Researcher: The binder covers a mostly helical surface, with a loop beside it, on a metal-dependent hydrolase from Gammaproteobacteria.

The target sequence is: MSKNASDVVKNNTSGAQREFPHSENVAVMPERRDLHFLPPADRICDWHKEGPNVTQFMNALSLLFPAGERMFIDAVRSYRDQIPDPDLKKAATAFIGQEAMHSREHIEYNELMAQAGLPAHKLDQFTWNLLDWIKQRSPKSLPLAATIALEHYTALMGDMLLRYPEMMAGSQEDFERMWRWHALEEVEHKAVAYDVYEKCIGRGPRNWAERTFAMSLATALFWPVLLSFYWQMTQADEKCRKEGWRGHLKMLNFTLGKQGFIRRMVPEWLSYFQYSFHPWQQNNADLLAELDGLVDDAEAAYATHH

The starting minibinder, 73 residues long, is: MSKMEQYYRLLKLARKRFKEFGFDVDKDYKADTPEDIKKLERYQDILVQVFLAADKSTEEELVKFIEKKVKKL

Backbone model:
Amino acid sequence: MSKNASDVVKNNTSGAQREFPHSENVAVMPERRDLHFLPPADRICDWHKEGPNVTQFMNALSLLFPAGERMFIDAVRSYRDQIPDPDLKKAATAFIGQEAMHSREHIEYNELMAQAGLPAHKLDQFTWNLLDWIKQRSPKSLPLAATIALEHYTALMGDMLLRYPEMMAGSQEDFERMWRWHALEEVEHKAVAYDVYEKCIGRGPRNWAERTFAMSLATALFWPVLLSFYWQMTQADEKCRKEGWRGHLKMLNFTLGKQGFIRRMVPEWLSYFQYSFHPWQQNNADLLAELDGLVDDAEAAYATHH
Amino acid sequence: MSKMEQYYRLLKLARKRFKEFGFDVDKDYKADTPEDIKKLERYQDILVQVFLAADKSTEEELVKFIEKKVKKL
Repeated sequence: MSKNASDVVKNNTSGAQREFPHSENVAVMPERRDLHFLPPADRICDWHKEGPNVTQFMNALSLLFPAGERMFIDAVRSYRDQIPDPDLKKAATAFIGQEAMHSREHIEYNELMAQAGLPAHKLDQFTWNLLDWIKQRSPKSLPLAATIALEHYTALMGDMLLRYPEMMAGSQEDFERMWRWHALEEVEHKAVAYDVYEKCIGRGPRNWAERTFAMSLATALFWPVLLSFYWQMTQADEKCRKEGWRGHLKMLNFTLGKQGFIRRMVPEWLSYFQYSFHPWQQNNADLLAELDGLVDDAEAAYATHH
Repeated sequence: MSKMEQYYRLLKLARKRFKEFGFDVDKDYKADTPEDIKKLERYQDILVQVFLAADKSTEEELVKFIEKKVKKL
């Protein structure tokens, strides 16, 4: 009878700009999965193929996830009972489950940093304190507006990691698999919080102003915090200290160089400011074809270790 | 104790309690029947609820919360 947005996305995965879901239908229904990655503790400071500084940049990014993803969960959960569409309510529930599993795996990952003598506990606690302080001073809608802004960031970073596998290929396989898993699920659920915002709060000019303000605020906070964490991690890591300034140049090339993932994501980041923006206007659902194989590989690797 | 340490301990406690009730969440689990699928979904729901409860509860309160939820499986 009726076509849903997920059927439209599947049928149109081979081209650009498709019919996208500002509709009531969910474009891609996320699935909650319970995977364990168990990255090796002795590789926490050097798991990335580009060396210890890029390793600590990715580790610094991991430190932001438990607190940030808790904000995502709380924001979506606070609106879930108001969601009029049953498919979106199902997607919101799956989103909450996915983010809880992301937090579990990243908490275990981040604990490896603390065990290696890195300041993971302190940096994690700073993130919780910062987000709690902002939440206490915010209207109810702002945490959700911030969630959709940061979900756009994580979807763009995930798209880059998946589309350009050379960014990770040759790195330690358990870390690579975990980061690819997280990237895949961020692409899978990239529109859920956005759709909740539109259905429960609104889509008019005031809503555009709020979500774009939240993106500007998130951008102004995310990068200084991330780079501060990166700096503190590199100063605590003997391997980074031995690399000296050359290690920092490798990190800058990884992020901002000709092939850098931050440089590559800028055009899609700018699209967020369009009034007509929707996350599925970037139709990258073809990347999700890797999920079944990744799930099988993760389960096989876990069974080998246990 | 940091939030990270608190959550890490609580996740391990939940795994231990589920294992004591005969459900080992650390092993591959084949959900061959509707009942087994429902149990797996219920476990995942409880993990989400533990994660959500951790920021506002003492460890003793969370232990009691986990025990109450696990006994309903």

How do they meet?

Modeller: Everything said here about binding, structures and outcomes alike, is computed rather than measured. The binder's first helix lies against target residues including I107, H121 and W128. Its second helix runs from the target's loop at R32 and D34, past A100 and M101, to R70 and R77. Each mutant is compared with the working design, meaning the best so far.

Researcher: What does K3E do in the binder's first helix?

Modeller: It ranks lower and is dropped. K3 rests against target W128 and has a backbone hydrogen bond with Q125. With glutamate, the binder cannot be placed confidently, so the cause is unclear.

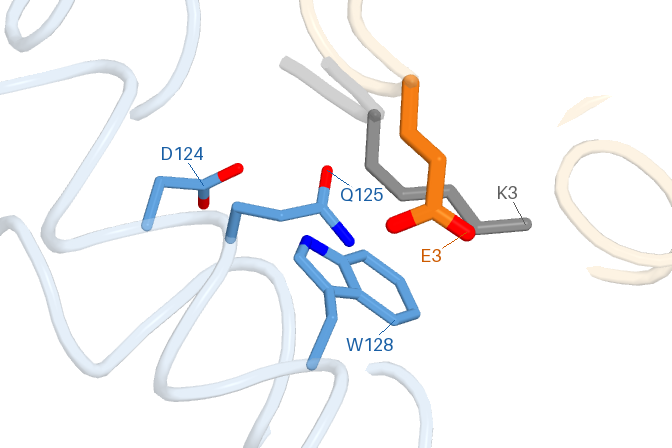
K3E overlaid on the earlier pose, with the old side chain gray, the new one orange and target D124, Q125 and W128 blue. Each close-up shows one of several predicted models, with close polar atoms joined by dashes; some don't hold up in repeat predictions, and the text doesn't count them.

Researcher: And F51Y, in the second helix?

Modeller: A predicted gain makes this the working design. The ring keeps its contacts with target R70, I73 and S103, adds A100, and hydrogen-bonds to S103. That fuller fit may explain the gain, though binder R15 also trades a salt bridge with target E108 for a hydrogen bond to Y302.

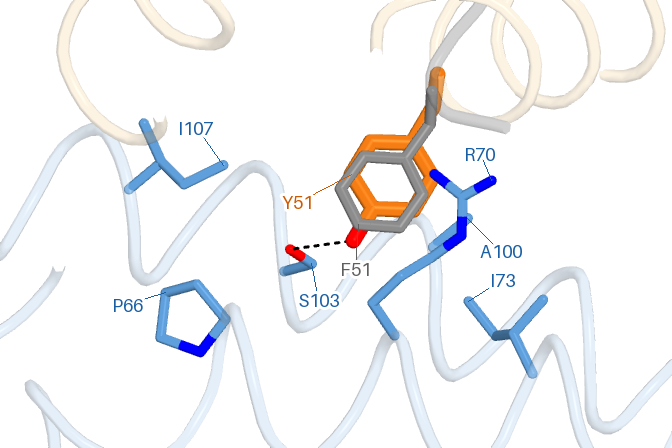
F51Y among target R70, I73, A100 and S103.

Researcher: What about Q44D on the same helix?

Modeller: It underperforms badly in silico, so glutamine stays. Q44 hydrogen-bonds to target R32 and touches D34, while the mutant has no reliable placement. Aspartate may be too short, and its charge may repel D34.

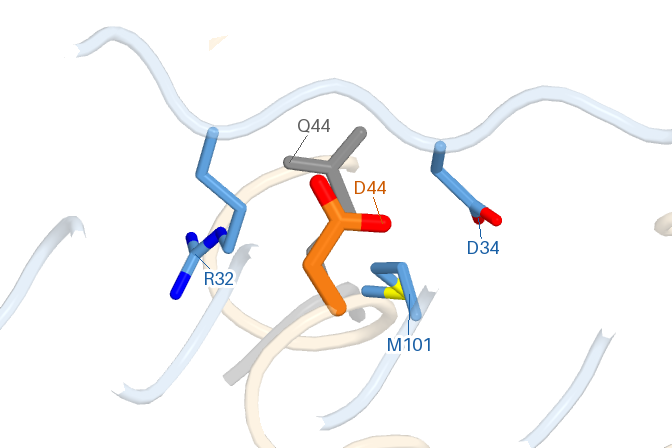
Q44D overlaid on the earlier pose beside target R32, D34 and M101.

Researcher: How does Y29R fare in the binder's loop?

Modeller: It ranks far higher and is carried forward. Tyrosine leans on target D34, whereas arginine only grazes E299. Binder Y43 and L47 pick up contacts with D34 as Q44 loses its own. A positive charge plausibly suits this acidic area, but arginine's sparse contact here does not explain so large a gain.

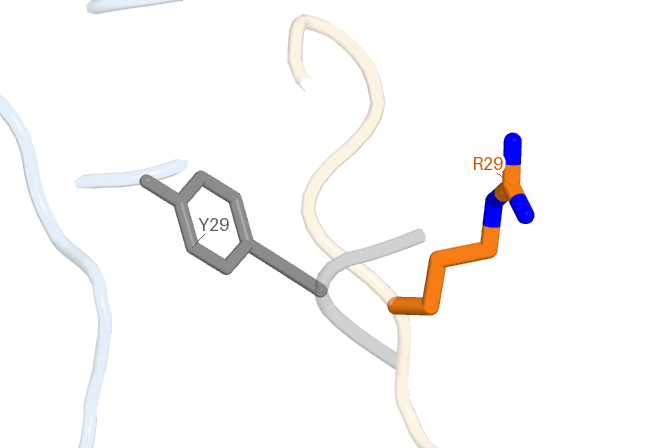
Y29R, with the old binder overlaid on the new pose.

Researcher: What happens with V48T, in the second helix?

Modeller: The predicted loss is large, and valine stays. Both side chains just brush target I96, G97 and A100, although binder L47 loses touch with D34. The contacts explain little; perhaps a hydroxyl is costly beside this nonpolar patch.

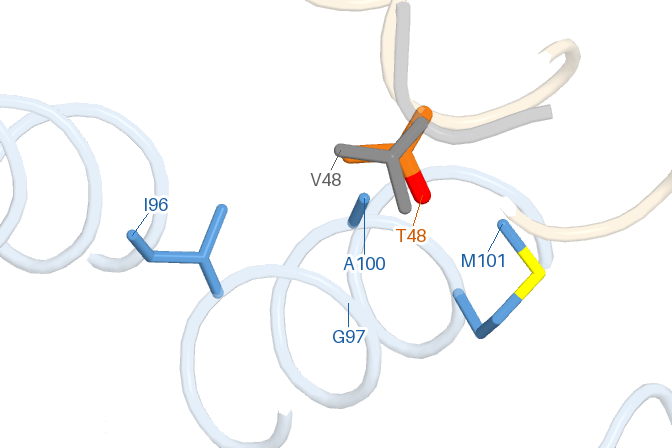
V48T near target I96, G97, A100 and M101.

Researcher: And E41N, Q44M and L47F together, along that helix?

Modeller: This mutant outperforms the working design in silico and replaces it. Where E41 hardly reaches target R32, N41 hydrogen-bonds to it. M44 gives up glutamine's hydrogen bond to the R32 backbone but lies along R32, R33, D34 and M101. F47 keeps leucine's contact with M101 and exchanges D34 for A100 and R104. Broader packing may help, but this comparison cannot credit any one edit.

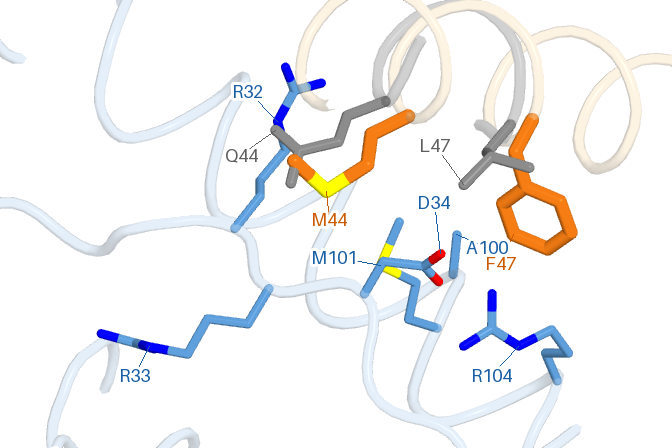
Q44M and L47F with target R32, R33, D34, A100, M101 and R104.

Researcher: What does nearby L40H do?

Modeller: It ranks far lower and is set aside. Either residue only skims target D34. However, binder R29 loses the salt bridges it now makes with target D34 and E299, and binder N41 loses a hydrogen bond to R32. Histidine may unsettle this polar network indirectly.

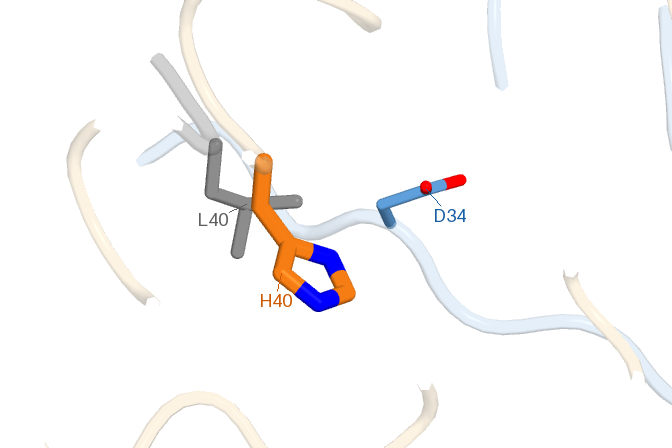
L40H beside target D34.

Researcher: How about R15I, in the first helix?

Modeller: That brings a large predicted loss, so arginine remains. Its hydrogen bond to target Y302 gives way to isoleucine contacts with R104, I107 and E108. The binder shifts, and its K3 leaves target Q125 and W128. Arginine's long polar reach may help hold the binder in register.

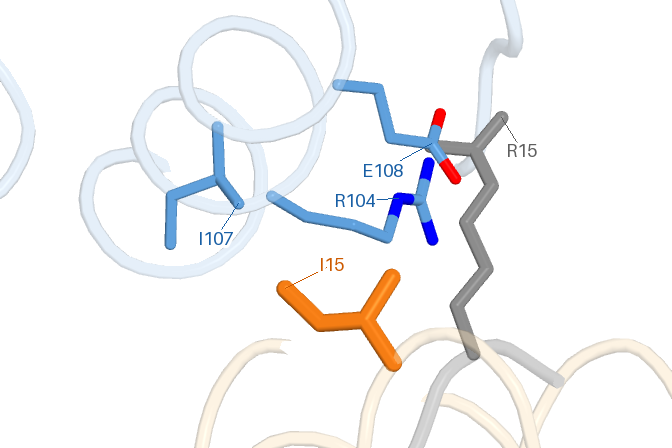
R15I near target R104, I107 and E108, with the old binder overlaid on the new pose.

Researcher: What comes of combining M4E and Y8L, in the first helix, with L40H?

Modeller: The combination underperforms in silico and is not kept. M4 nestles among target N110, E111, A120, H121 and D124. Glutamate hydrogen-bonds to the E111 backbone but loses A120 and brings its charge close to acidic E111 and D124. L8 lacks tyrosine's contact with target E108, while H40 now hydrogen-bonds to D34. Repulsion is a plausible cause, though the edits' effects are entangled.

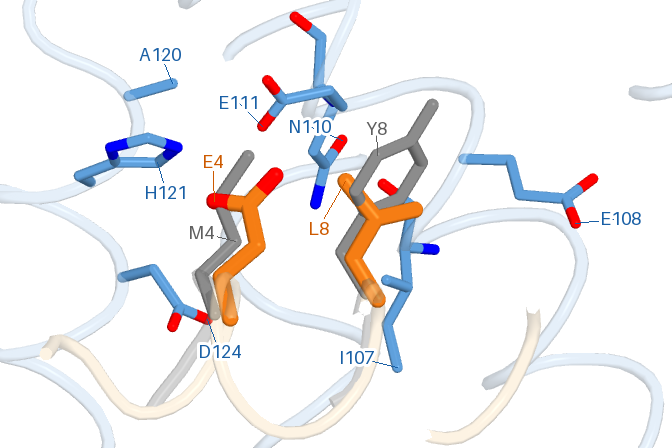
M4E and Y8L with target I107, E108, N110, E111, A120, H121 and D124.

Researcher: And E5D, R29I and Y51L, spread over both helices and the loop?

Modeller: Together they rank far lower, and none is retained. D5 loses glutamate's contact with target H121, and I29 loses arginine's links to D34, H36, E299 and Y302. The binder shifts, leaving L51 away from target S103 and scarcely touching E111. No single edit can be blamed.

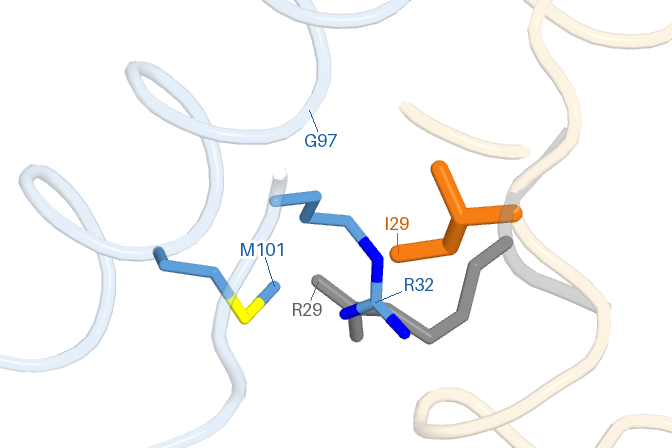
R29I with target R32, G97 and M101, the old binder overlaid on the new pose.

Researcher: What does M4E do alone?

Modeller: It produces a large predicted loss, so methionine stays. The binder moves, and glutamate keeps no stable contact with the target. Methionine's site, flanked by target E111 and D124, probably disfavors another acid. The contacts do not show why the earlier combination containing M4E suffers less.

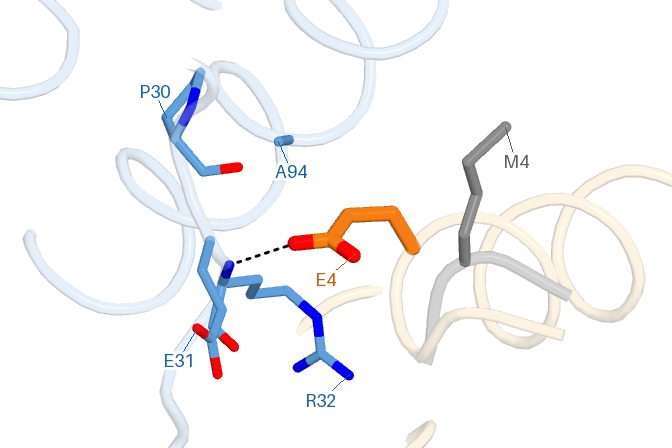
M4E with target P30, E31, R32 and A94, the old binder overlaid on the new pose.

Researcher: What about L52K, in the second helix?

Modeller: It underperforms heavily in silico and is discarded. Leucine sits against target R77, with a backbone hydrogen bond to R70, whereas the mutant yields no trustworthy arrangement. Those arginines may repel lysine.

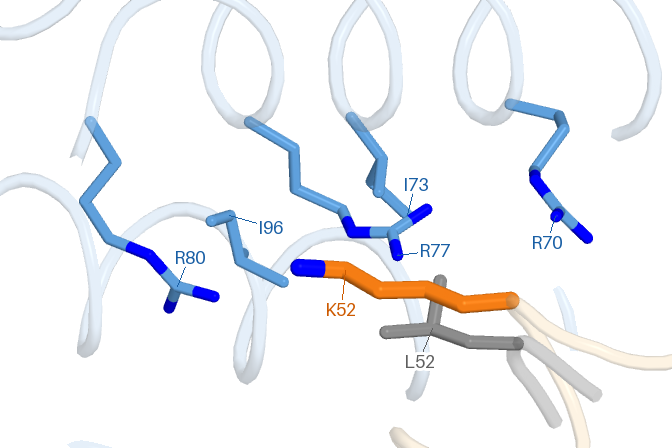
L52K overlaid on the earlier pose near target R70, I73, R77 and R80.

Researcher: And its neighbor, A53L?

Modeller: The ranking is essentially unchanged, and alanine stays. Neither residue makes lasting contact with the target, so the added bulk probably has nothing to engage.

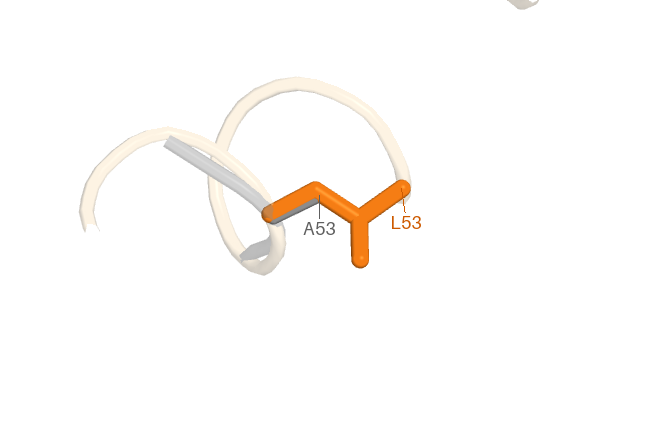
A53L, with no target residue close enough to draw.

Researcher: What if N41E restores the starting residue there?

Modeller: The mutant ranks far lower, so asparagine is kept. N41 hydrogen-bonds to target R32, while glutamate leaves the binder's placement uncertain. This isolates N41 as important in the working design, and suggests that an opposite charge near an arginine cannot always replace well-placed hydrogen bonding.

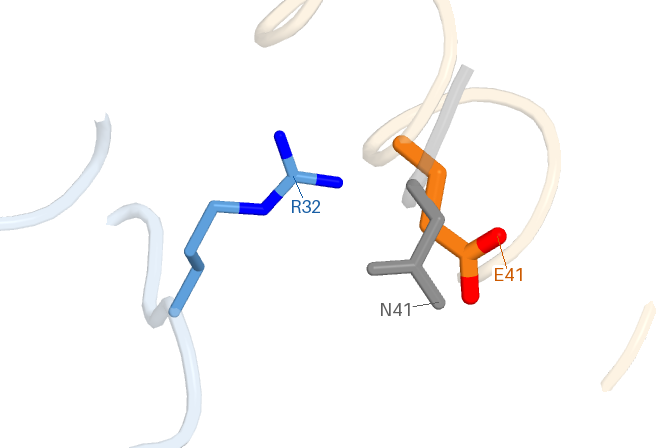
N41E overlaid on the earlier pose beside target R32.

Researcher: How does R29W fare in the loop?

Modeller: It is a predicted loss, and arginine remains. Tryptophan finds no steady partner, giving up the salt bridges to target D34 and E299 and the hydrogen bond to H36. As with the original tyrosine, aromatic bulk seems a poor substitute for positive charge.

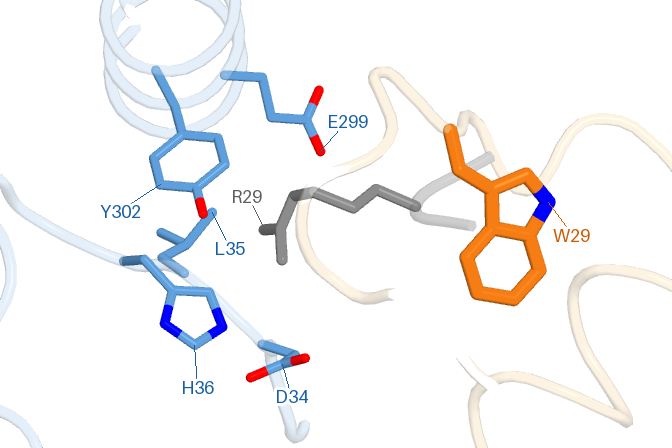
R29W with target D34, L35, H36, E299 and Y302.

Researcher: And Y51W, in the second helix?

Modeller: It ranks about level, so tyrosine stays. Tryptophan keeps target A100 and S103 and reaches R104 and I107, but loses the R70 contact and the S103 hydrogen bond. That bond appears dispensable when a larger ring offers other packing.

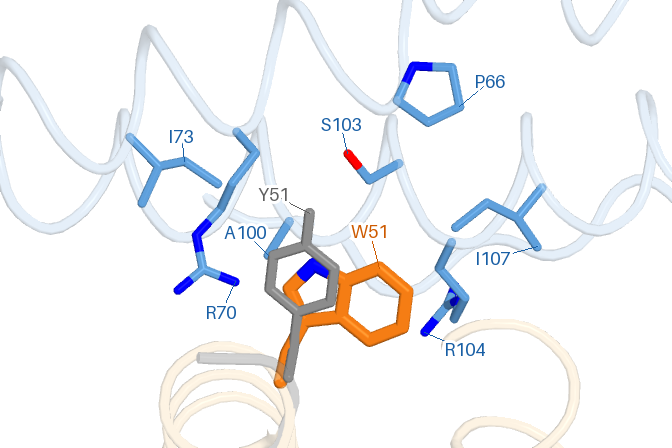
Y51W among target R70, A100, S103, R104 and I107.

Researcher: Which design comes out best overall?

Modeller: The one carrying Y29R, E41N, Q44M, L47F and F51Y. It ranks far higher than the start, with a confidently predicted interface.

Its sequence is: MSKMEQYYRLLKLARKRFKEFGFDVDKDRKADTPEDIKKLNRYMDIFVQVYLAADKSTEEELVKFIEKKVKKL

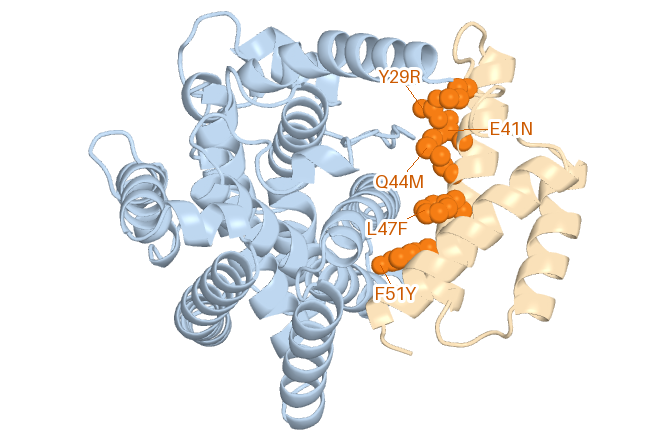
The final complex, with the target pale blue, the binder pale orange and side chains that differ from the start as orange spheres.

Researcher: What does this target want from a binder?

Modeller: On the binder's first helix, the predictions favor K3 by target W128, M4 in the site around H121, and R15 reaching Y302. Binder Y7, Y8 and L11 cover target I107, though none is edited alone. In the binder's loop, they favor positively charged R29 between target D34 and E299.

On the second helix, they favor neutral, polar N41 at target R32, nonpolar L40, V48 and L52, and tyrosine or tryptophan at 51 against target A100 and S103. Binder M44 and F47 cover target M101, with support only as part of a combination.

The predictions argue against acids at binder positions 3, 4, 41 and 44, isoleucine at 15, aromatics at 29, histidine at 40, threonine at 48 and lysine at 52.